Biochemist: A loop tyrosine, beside a patch of leucines and phenylalanines, marks our site on the ArnR1-like winged helix-turn-helix domain-containing protein from a Candidatus Bathyarchaeota archaeon.

The target sequence is MKRRRVDLNFAKIVLAELERYGPLGRTQLEKRALIKDGSRATRARFDGILQFLKEHGYVEKASAERRAPYRITGKGRRFLEAL

The starting nanobody is QVQLVESGGGSAQPGGSLRLSCAVSGSDSDIFLVGWFRQAPGKQRELVARIYLNGGNTNYADSVKGRFTISRDNGWNTVYLQSNSLKPEDSAVYYCNVKAFSEKTDTIYEYWGQGTQVTVSS

A model of the two together, with the target as the first chain:
């Protein structure tokens, strides 16, 4: 049985977009990351990666507002440097 | 712990080929990145090629683009460096490098092989 691994190359792309251009709303972040990852990226893969990044504290919403943009955290920057 | 078994080094003539292998095994299956670095005498260790195991994305040093190809074996953690059109300046010790990510500890662990010599006659 194959174990699904987190796509850390795509995670790197998402974090790099936030480091350089953040804070970004979900739609804009997704668009930028999918373009950079090329034809292999999908909405489902983006949703999974964003959830992973949020759960581990690498990315956070910039405010409590419903559609608040996302920003990279200090922990996320350190993680990005190691990827 | 992660274990690395390098093979495929040796001597070649200019224009020749070698295939380096890095078999990666161990109890932690969260390996995500495998690469090859090289170090010639008097020079700093430099990245040659790397591959992300999930998704298959690759990066190459400019000095090897078009001549070297990194690839992986489906279903196994064996990574190959096919090194074609070898030049004397490719002579170096080649090191396998592995990164693993543990979600439990939020930590990236890095492992290095012992190195394998590649010598291209001048």
């Amino acid at each position: 049985m194959k174990r699904r691994r987190v796509d850390l190359n795509f995670a790197k792309i998402v974090l790099a977009e936030l480091e350089r251009y953040g804070p970004l709303g979900r739609t804009q972040l997704e668009k930028r990351a999918l373009i950079k990852d090329g034809s292999r990226a999908t909405r489902a893969r983006f949703d999974g990666i964003l959830q992973f990044l949020k759960e581990h504290g690498y990315v956070e919403k910039a405010s409590a507002e419903r559609r608040a943009p996302y920003r990279i955290t200090g922990k996320g920057r350190r993680f990005l440097e190691a990827l | 712990q992660v274990q690395l078994v390098e093979s495929g080094g040796g001597s070649a003539q200019p224009g020749g080929s070698l295939r380096l292998s890095c078999a990666v095994s161990g109890s932690d299956s969260d390996i995500f990145l495998v690469g090859w670095f090289r170090q010639a005498p008097g020079k700093q260790r430099e990245l040659v090629a790397r591959i992300y195991l999930n998704g298959g994305n690759t990066n190459y040093a400019d000095s090897v683009k078009g001549r070297f190809t990194i690839s992986r074996d489906n279903g196994w953690n064996t990574v190959y460096l096919q090194s074609n059109s070898l030049k004397p300046e490719d002579s170096a010790v080649y090191y396998c490098n592995v990164k693993a990510f543990s979600e439990k500890t939020d930590t990236i662990y890095e492992y290095w092989g012992q190195g394998t010599q590649v010598t291209v006659s001048s």

Structural biologist: All structures and outcomes here are computed, not measured, with effects judged by comparing predicted interfaces. Numbering is sequential along each chain, following no antibody scheme, and changes are always in the nanobody.

Biochemist: Glu103 in CDR3 rests against the target's Phe52 and His56. What does Glu103→Asp do?

Structural biologist: The variant is predicted to bind much more weakly, with no reliable pose. The shorter side chain may lose its reach in this setting.

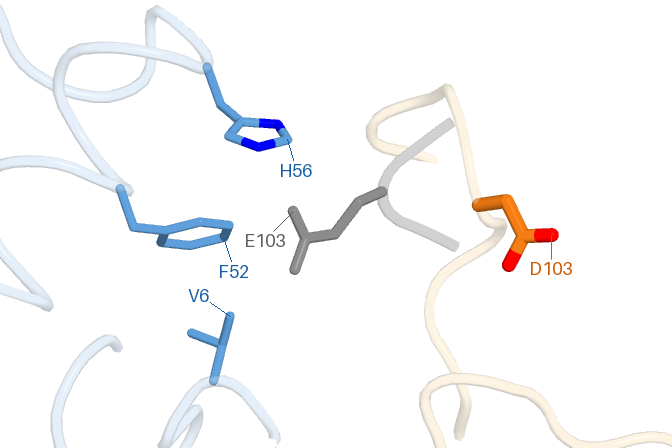
Glu103→Asp overlaid on the earlier pose near target Phe52 and His56, with the old side chain gray, the new orange and target residues blue. These views use one predicted model apiece and draw its polar contacts as dashes; a bond that most other predictions lack is treated as absent in the text.

Biochemist: And Ser29→Trp in CDR1, where serine grazes target Arg5?

Structural biologist: Predicted binding is about the same, so serine stays. Tryptophan finds no lasting contact, and the nanobody's Asn54 loses its hydrogen bond to the target's Val6 backbone.

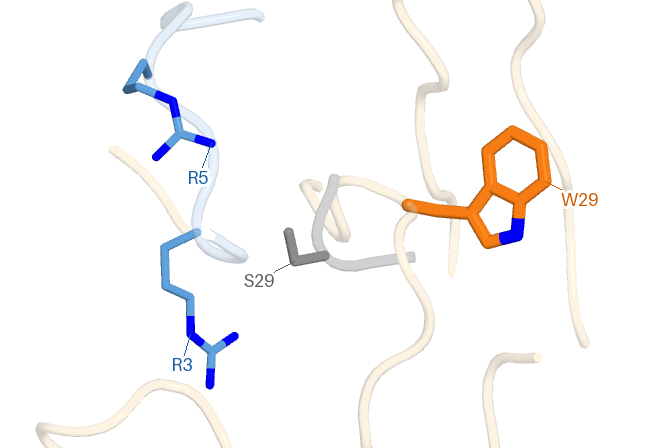
Ser29→Trp near target Arg3 and Arg5.

Biochemist: What about Ile31→Phe + Asn57→Ser + Phe101→Ile? On the target, Ile31 brushes Arg5, Asn57 hydrogen-bonds to Asn9, and Phe101 lies against Leu8, Phe52 and Phe79.

Structural biologist: Together they are predicted to bind far more weakly, and the pose becomes uncertain. Removing a ring from that hydrophobic patch could be costly, but the changes cannot be separated.

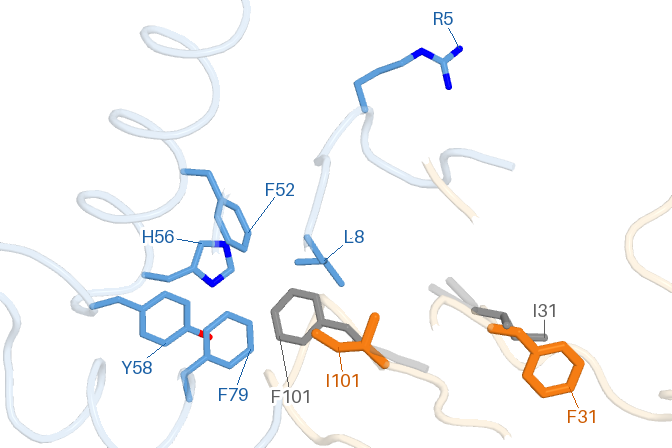
Phe101→Ile and Ile31→Phe with target Arg5, Leu8, Phe52 and Phe79.

Biochemist: Take Asp30→Asn + Phe101→Tyr + Ser102→Asp. Asp30 forms a salt bridge with target Arg3, Phe101 covers that patch, and Ser102 has no steady partner.

Structural biologist: This is predicted to bind more tightly and becomes the best design so far. Tyr101 keeps the packing and hydrogen-bonds to target Tyr58. Asn30 hydrogen-bonds to target Arg5, Glu103 now pairs with target Arg3, and Asp102 makes no steady contact. The added polar contacts may help, though no single change can be credited.

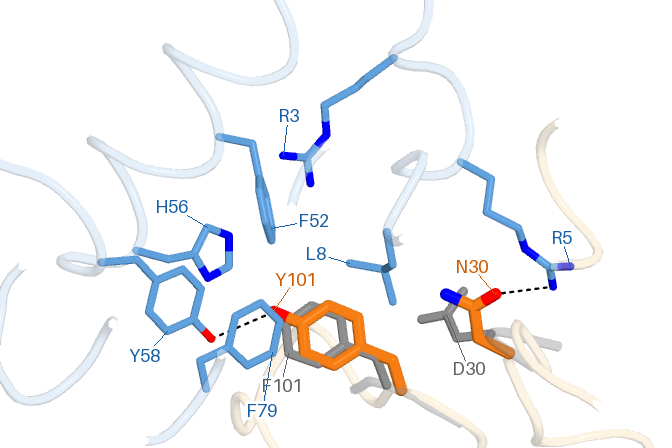
Phe101→Tyr and Asp30→Asn with target Arg3, Arg5, Phe52 and Tyr58.

Biochemist: From there, Phe32→Ile + Tyr52→Leu + Tyr101→Val? Phe32 touches target Leu8 and Leu83, Tyr52 meets target Asn9, and Tyr101 sits as you described.

Structural biologist: Much weaker binding is predicted, without a dependable pose. Smaller aliphatic groups probably cannot collectively fill the space the rings occupied.

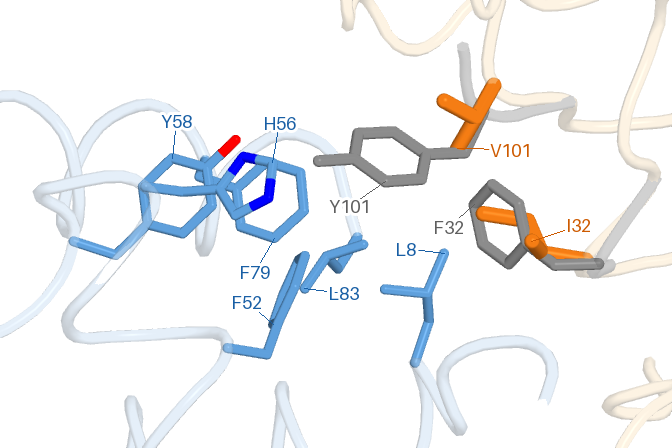
Tyr101→Val and Phe32→Ile overlaid on the earlier pose near target Leu8, Phe52 and Leu83.

Biochemist: Lys99 in CDR3 hydrogen-bonds to the target's Ala82 backbone. How does Lys99→His fare?

Structural biologist: It is expected to bind far more weakly, and no convincing pose emerges. Histidine, shorter and mostly neutral, may be unable to reach that carbonyl.

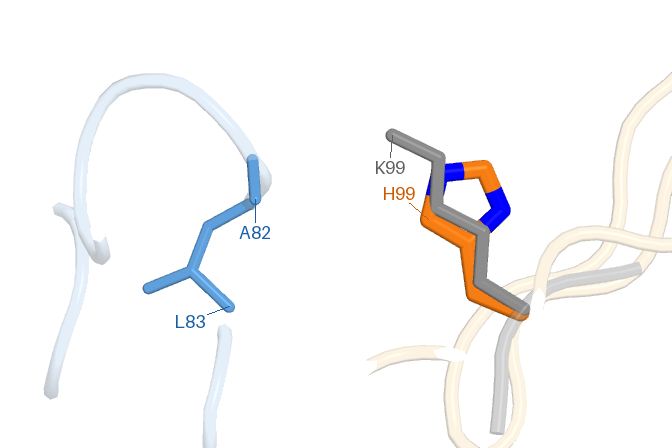
Lys99→His overlaid on the earlier pose near target Ala82 and Leu83.

Biochemist: What of Tyr101→Lys alone, replacing the ring that meets the hydrophobic patch and target Tyr58?

Structural biologist: The model has it binding more weakly. The pose shifts, and Lys101 hydrogen-bonds to the target's Ala82 backbone instead. A charged chain seems a poor cover for that patch.

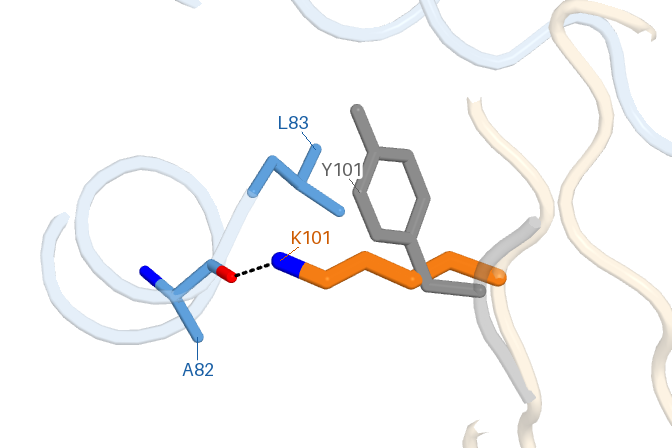
Tyr101→Lys near target Ala82 and Leu83, with the old binder overlaid on the new pose.

Biochemist: Ser29 still only skims target Arg5. Ser29→Gly?

Structural biologist: That leaves predicted binding essentially unchanged, and it isn't kept. Glycine just brushes target Arg3, so this position looks peripheral.

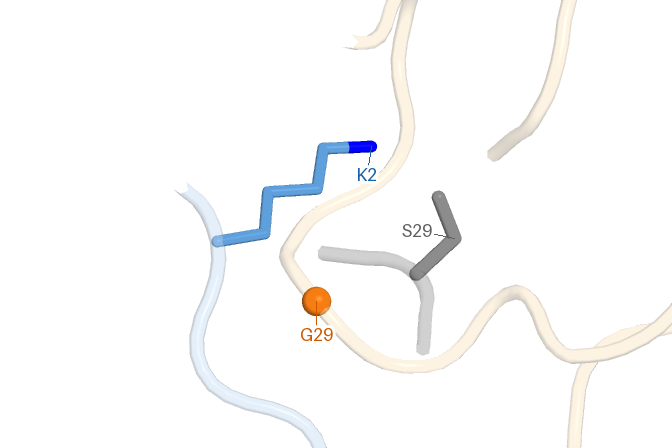
Ser29→Gly near target Lys2, with the old binder overlaid on the new pose.

Biochemist: What does Glu103→Asp do in this background? Glutamate now pairs with target Arg3, packs against target Phe52 and His56, and hydrogen-bonds to that histidine.

Structural biologist: This time the prediction is about level, and glutamate stays. Aspartate only grazes target His56. The contacts don't explain the tolerance, though the changes adopted since may make reach less important.

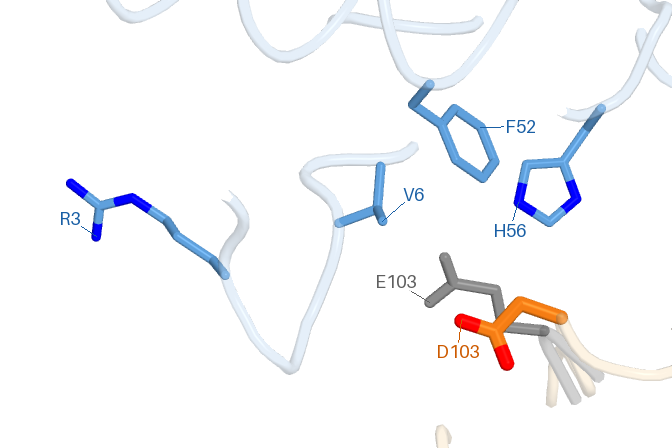
Glu103→Asp with target Arg3, Phe52 and His56.

Biochemist: In CDR2, Asn57 packs against target Asn9 and hydrogen-bonds to it. Asn57→Thr?

Structural biologist: No real difference is predicted, so it is set aside. Threonine's hydroxyl and methyl apparently do the same job, although the nanobody's Asn54 loses its bond to the target's Val6 backbone.

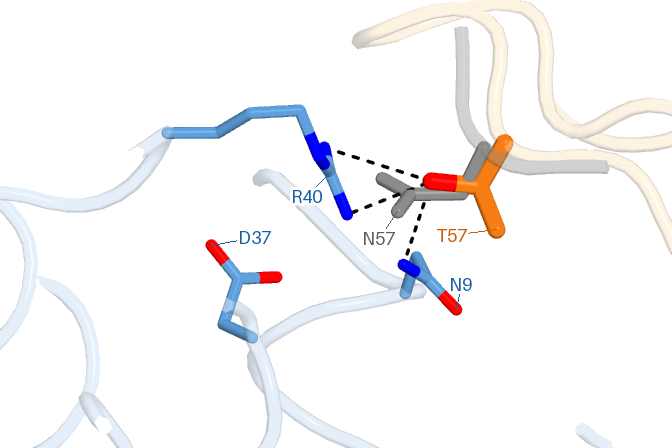
Asn57→Thr with target Asn9, Asp37 and Arg40.

Biochemist: And Glu103→Tyr, replacing the glutamate that contacts target Arg3, Phe52 and His56?

Structural biologist: Tighter binding is predicted, making this the best design so far. Tyr103 packs against target Val6 and Phe52 and hydrogen-bonds to the Val6 backbone. Covering nonpolar surface apparently outweighs the lost salt bridge.

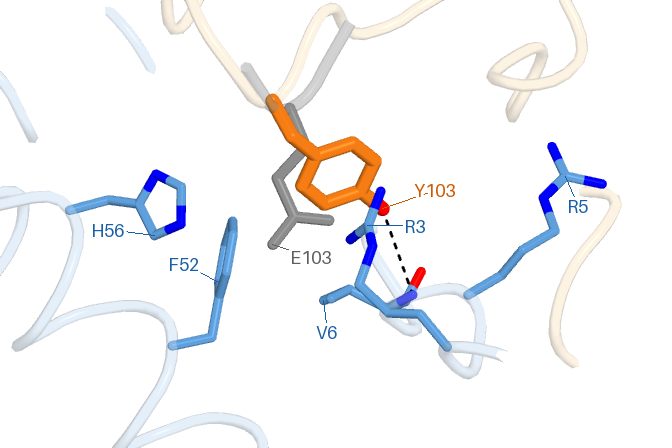
Glu103→Tyr with target Arg3, Val6, Phe52 and His56.

Biochemist: The nanobody's Tyr52, in CDR2, leans on target Asn9. What happens with Tyr52→Trp?

Structural biologist: It is predicted to bind more tightly and is carried forward too. Tryptophan spans the target's Leu8, Asn9 and Lys12, so its broader ring probably covers more of that helix.

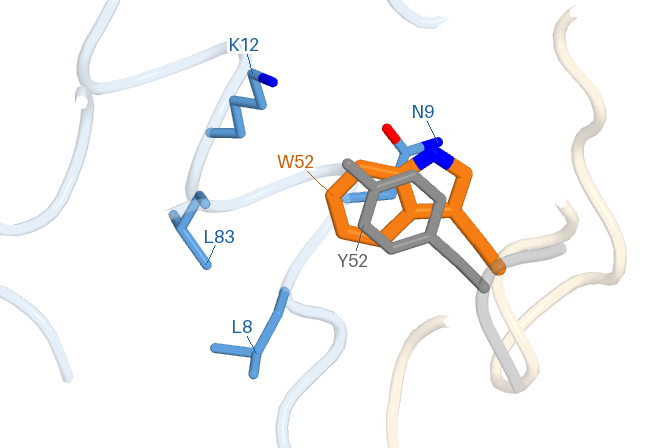
Tyr52→Trp with target Leu8, Asn9 and Lys12.

Biochemist: Consider Ile31→Glu + Phe32→Tyr + Tyr101→Pro. On the target, Ile31 grazes Arg5, Phe32 contacts Leu8 and Leu83, and Tyr101 meets the patch and Tyr58.

Structural biologist: The combination is modelled to bind much more weakly, with no trustworthy pose. Proline removes a large ring and may distort CDR3, but the other changes could contribute.

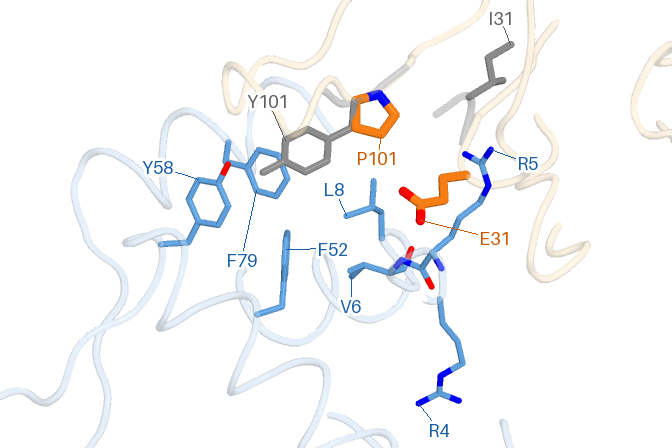
Tyr101→Pro and Ile31→Glu overlaid on the earlier pose near target Arg5, Leu8, Phe52 and Tyr58.

Biochemist: Arg50 in CDR2 sits near target Lys12, also positive. Arg50→Lys?

Structural biologist: Predicted binding holds steady, and arginine remains. Lysine leaves the same like charges side by side.

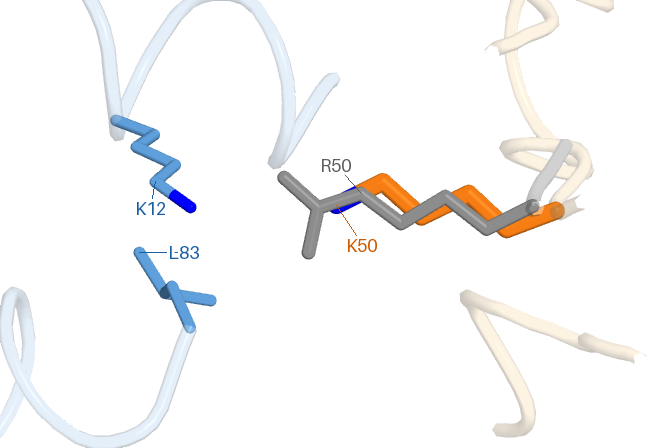
Arg50→Lys near target Lys12 and Leu83.

Biochemist: And Arg50→Tyr, putting a neutral ring near that lysine?

Structural biologist: That variant is predicted to bind more weakly. Tyrosine makes no steady target contact. The contacts don't explain why removing an apparent repulsion hurts.

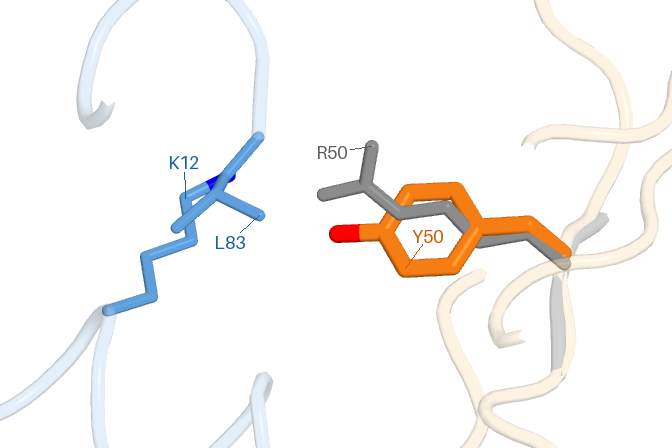
Arg50→Tyr near target Lys12 and Leu83.

Biochemist: Trp52 lies across target Leu8, Asn9 and Lys12. What about Trp52→Asn?

Structural biologist: Far weaker binding is expected, and the model cannot place it confidently. A small amide presumably leaves that helix face uncovered.

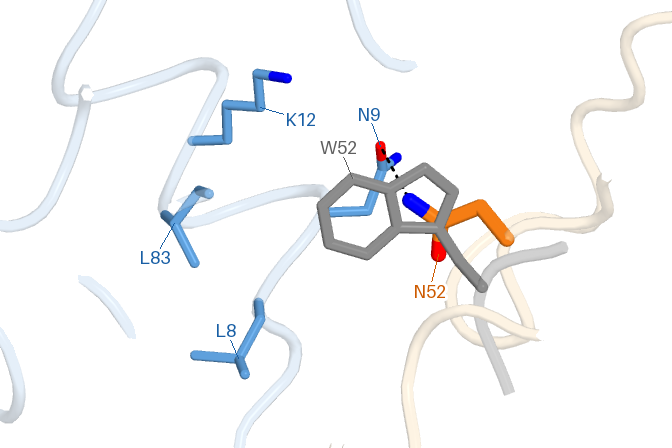
Trp52→Asn with target Leu8, Asn9 and Lys12.

Biochemist: How about Phe32→Trp + Tyr101→Phe + Ile108→Val? On the target, Phe32 meets Leu8 and Leu83, Tyr101 the patch and Tyr58, and Ile108 touches Phe79, Ala82 and Leu83.

Structural biologist: Despite the similar chemistry, it is predicted to bind much more weakly and has no secure pose. Crowding at 32, the missing hydroxyl at 101 or a gap at 108 could each matter.

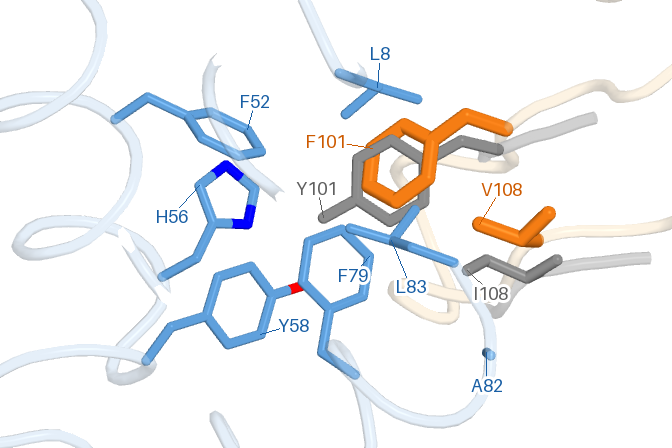
Tyr101→Phe and Ile108→Val with target Tyr58, Phe79, Ala82 and Leu83.

Biochemist: And Phe32→Arg + Trp52→Phe + Asp106→Gly? Phe32 and Trp52 flank target Leu8, while Asp106 hydrogen-bonds to target His56 and Tyr58 and forms a salt bridge with target Lys75.

Structural biologist: The prediction is for far weaker binding, with the pose unresolved. Charge beside leucines, a smaller ring and a lost polar network are all plausible causes.

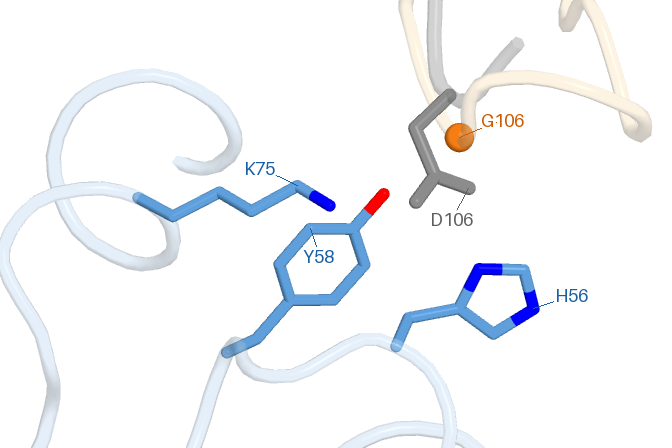
Asp106→Gly with target His56, Tyr58 and Lys75.

Biochemist: Which design comes out best overall?

Structural biologist: The one carrying Asp30→Asn + Tyr52→Trp + Phe101→Tyr + Ser102→Asp + Glu103→Tyr. It is predicted to bind much more tightly than the start, with moderate confidence in its interface.

Its sequence is QVQLVESGGGSAQPGGSLRLSCAVSGSDSNIFLVGWFRQAPGKQRELVARIWLNGGNTNYADSVKGRFTISRDNGWNTVYLQSNSLKPEDSAVYYCNVKAYDYKTDTIYEYWGQGTQVTVSS

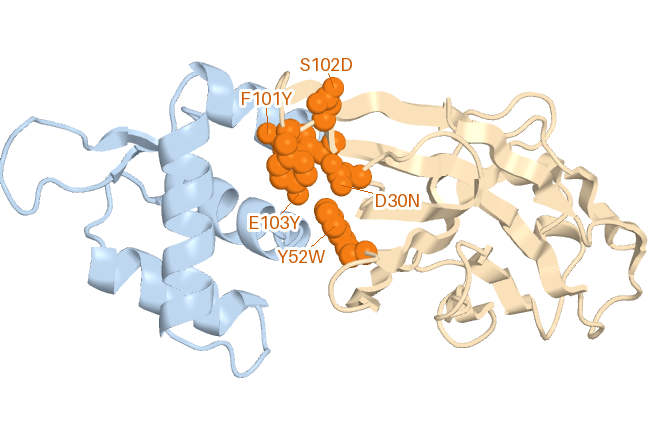
The whole final complex, with the target pale blue, the nanobody pale orange and side chains differing from the start as orange spheres.

Biochemist: So what does this target want from a binder?

Structural biologist: The predictions favor large aromatic side chains: Trp52 across target Leu8, Asn9 and Lys12, Tyr103 against target Val6 and Phe52, and Tyr101 on target Leu8, Phe52 and Phe79, with its hydroxyl reaching Tyr58. The nanobody's Phe32 and Ile108 complete the hydrophobic cover, and Asp106 engages target His56, Tyr58 and Lys75, though those positions were only changed in combinations. Lysine suits position 99, reaching the target's Ala82 backbone, and a long positive side chain suits 50. Position 29 is tolerant, and 57 accepts threonine. The predictions argue against a small polar residue at 52, lysine at 101, histidine at 99, tyrosine at 50, and stripping several interface rings at once.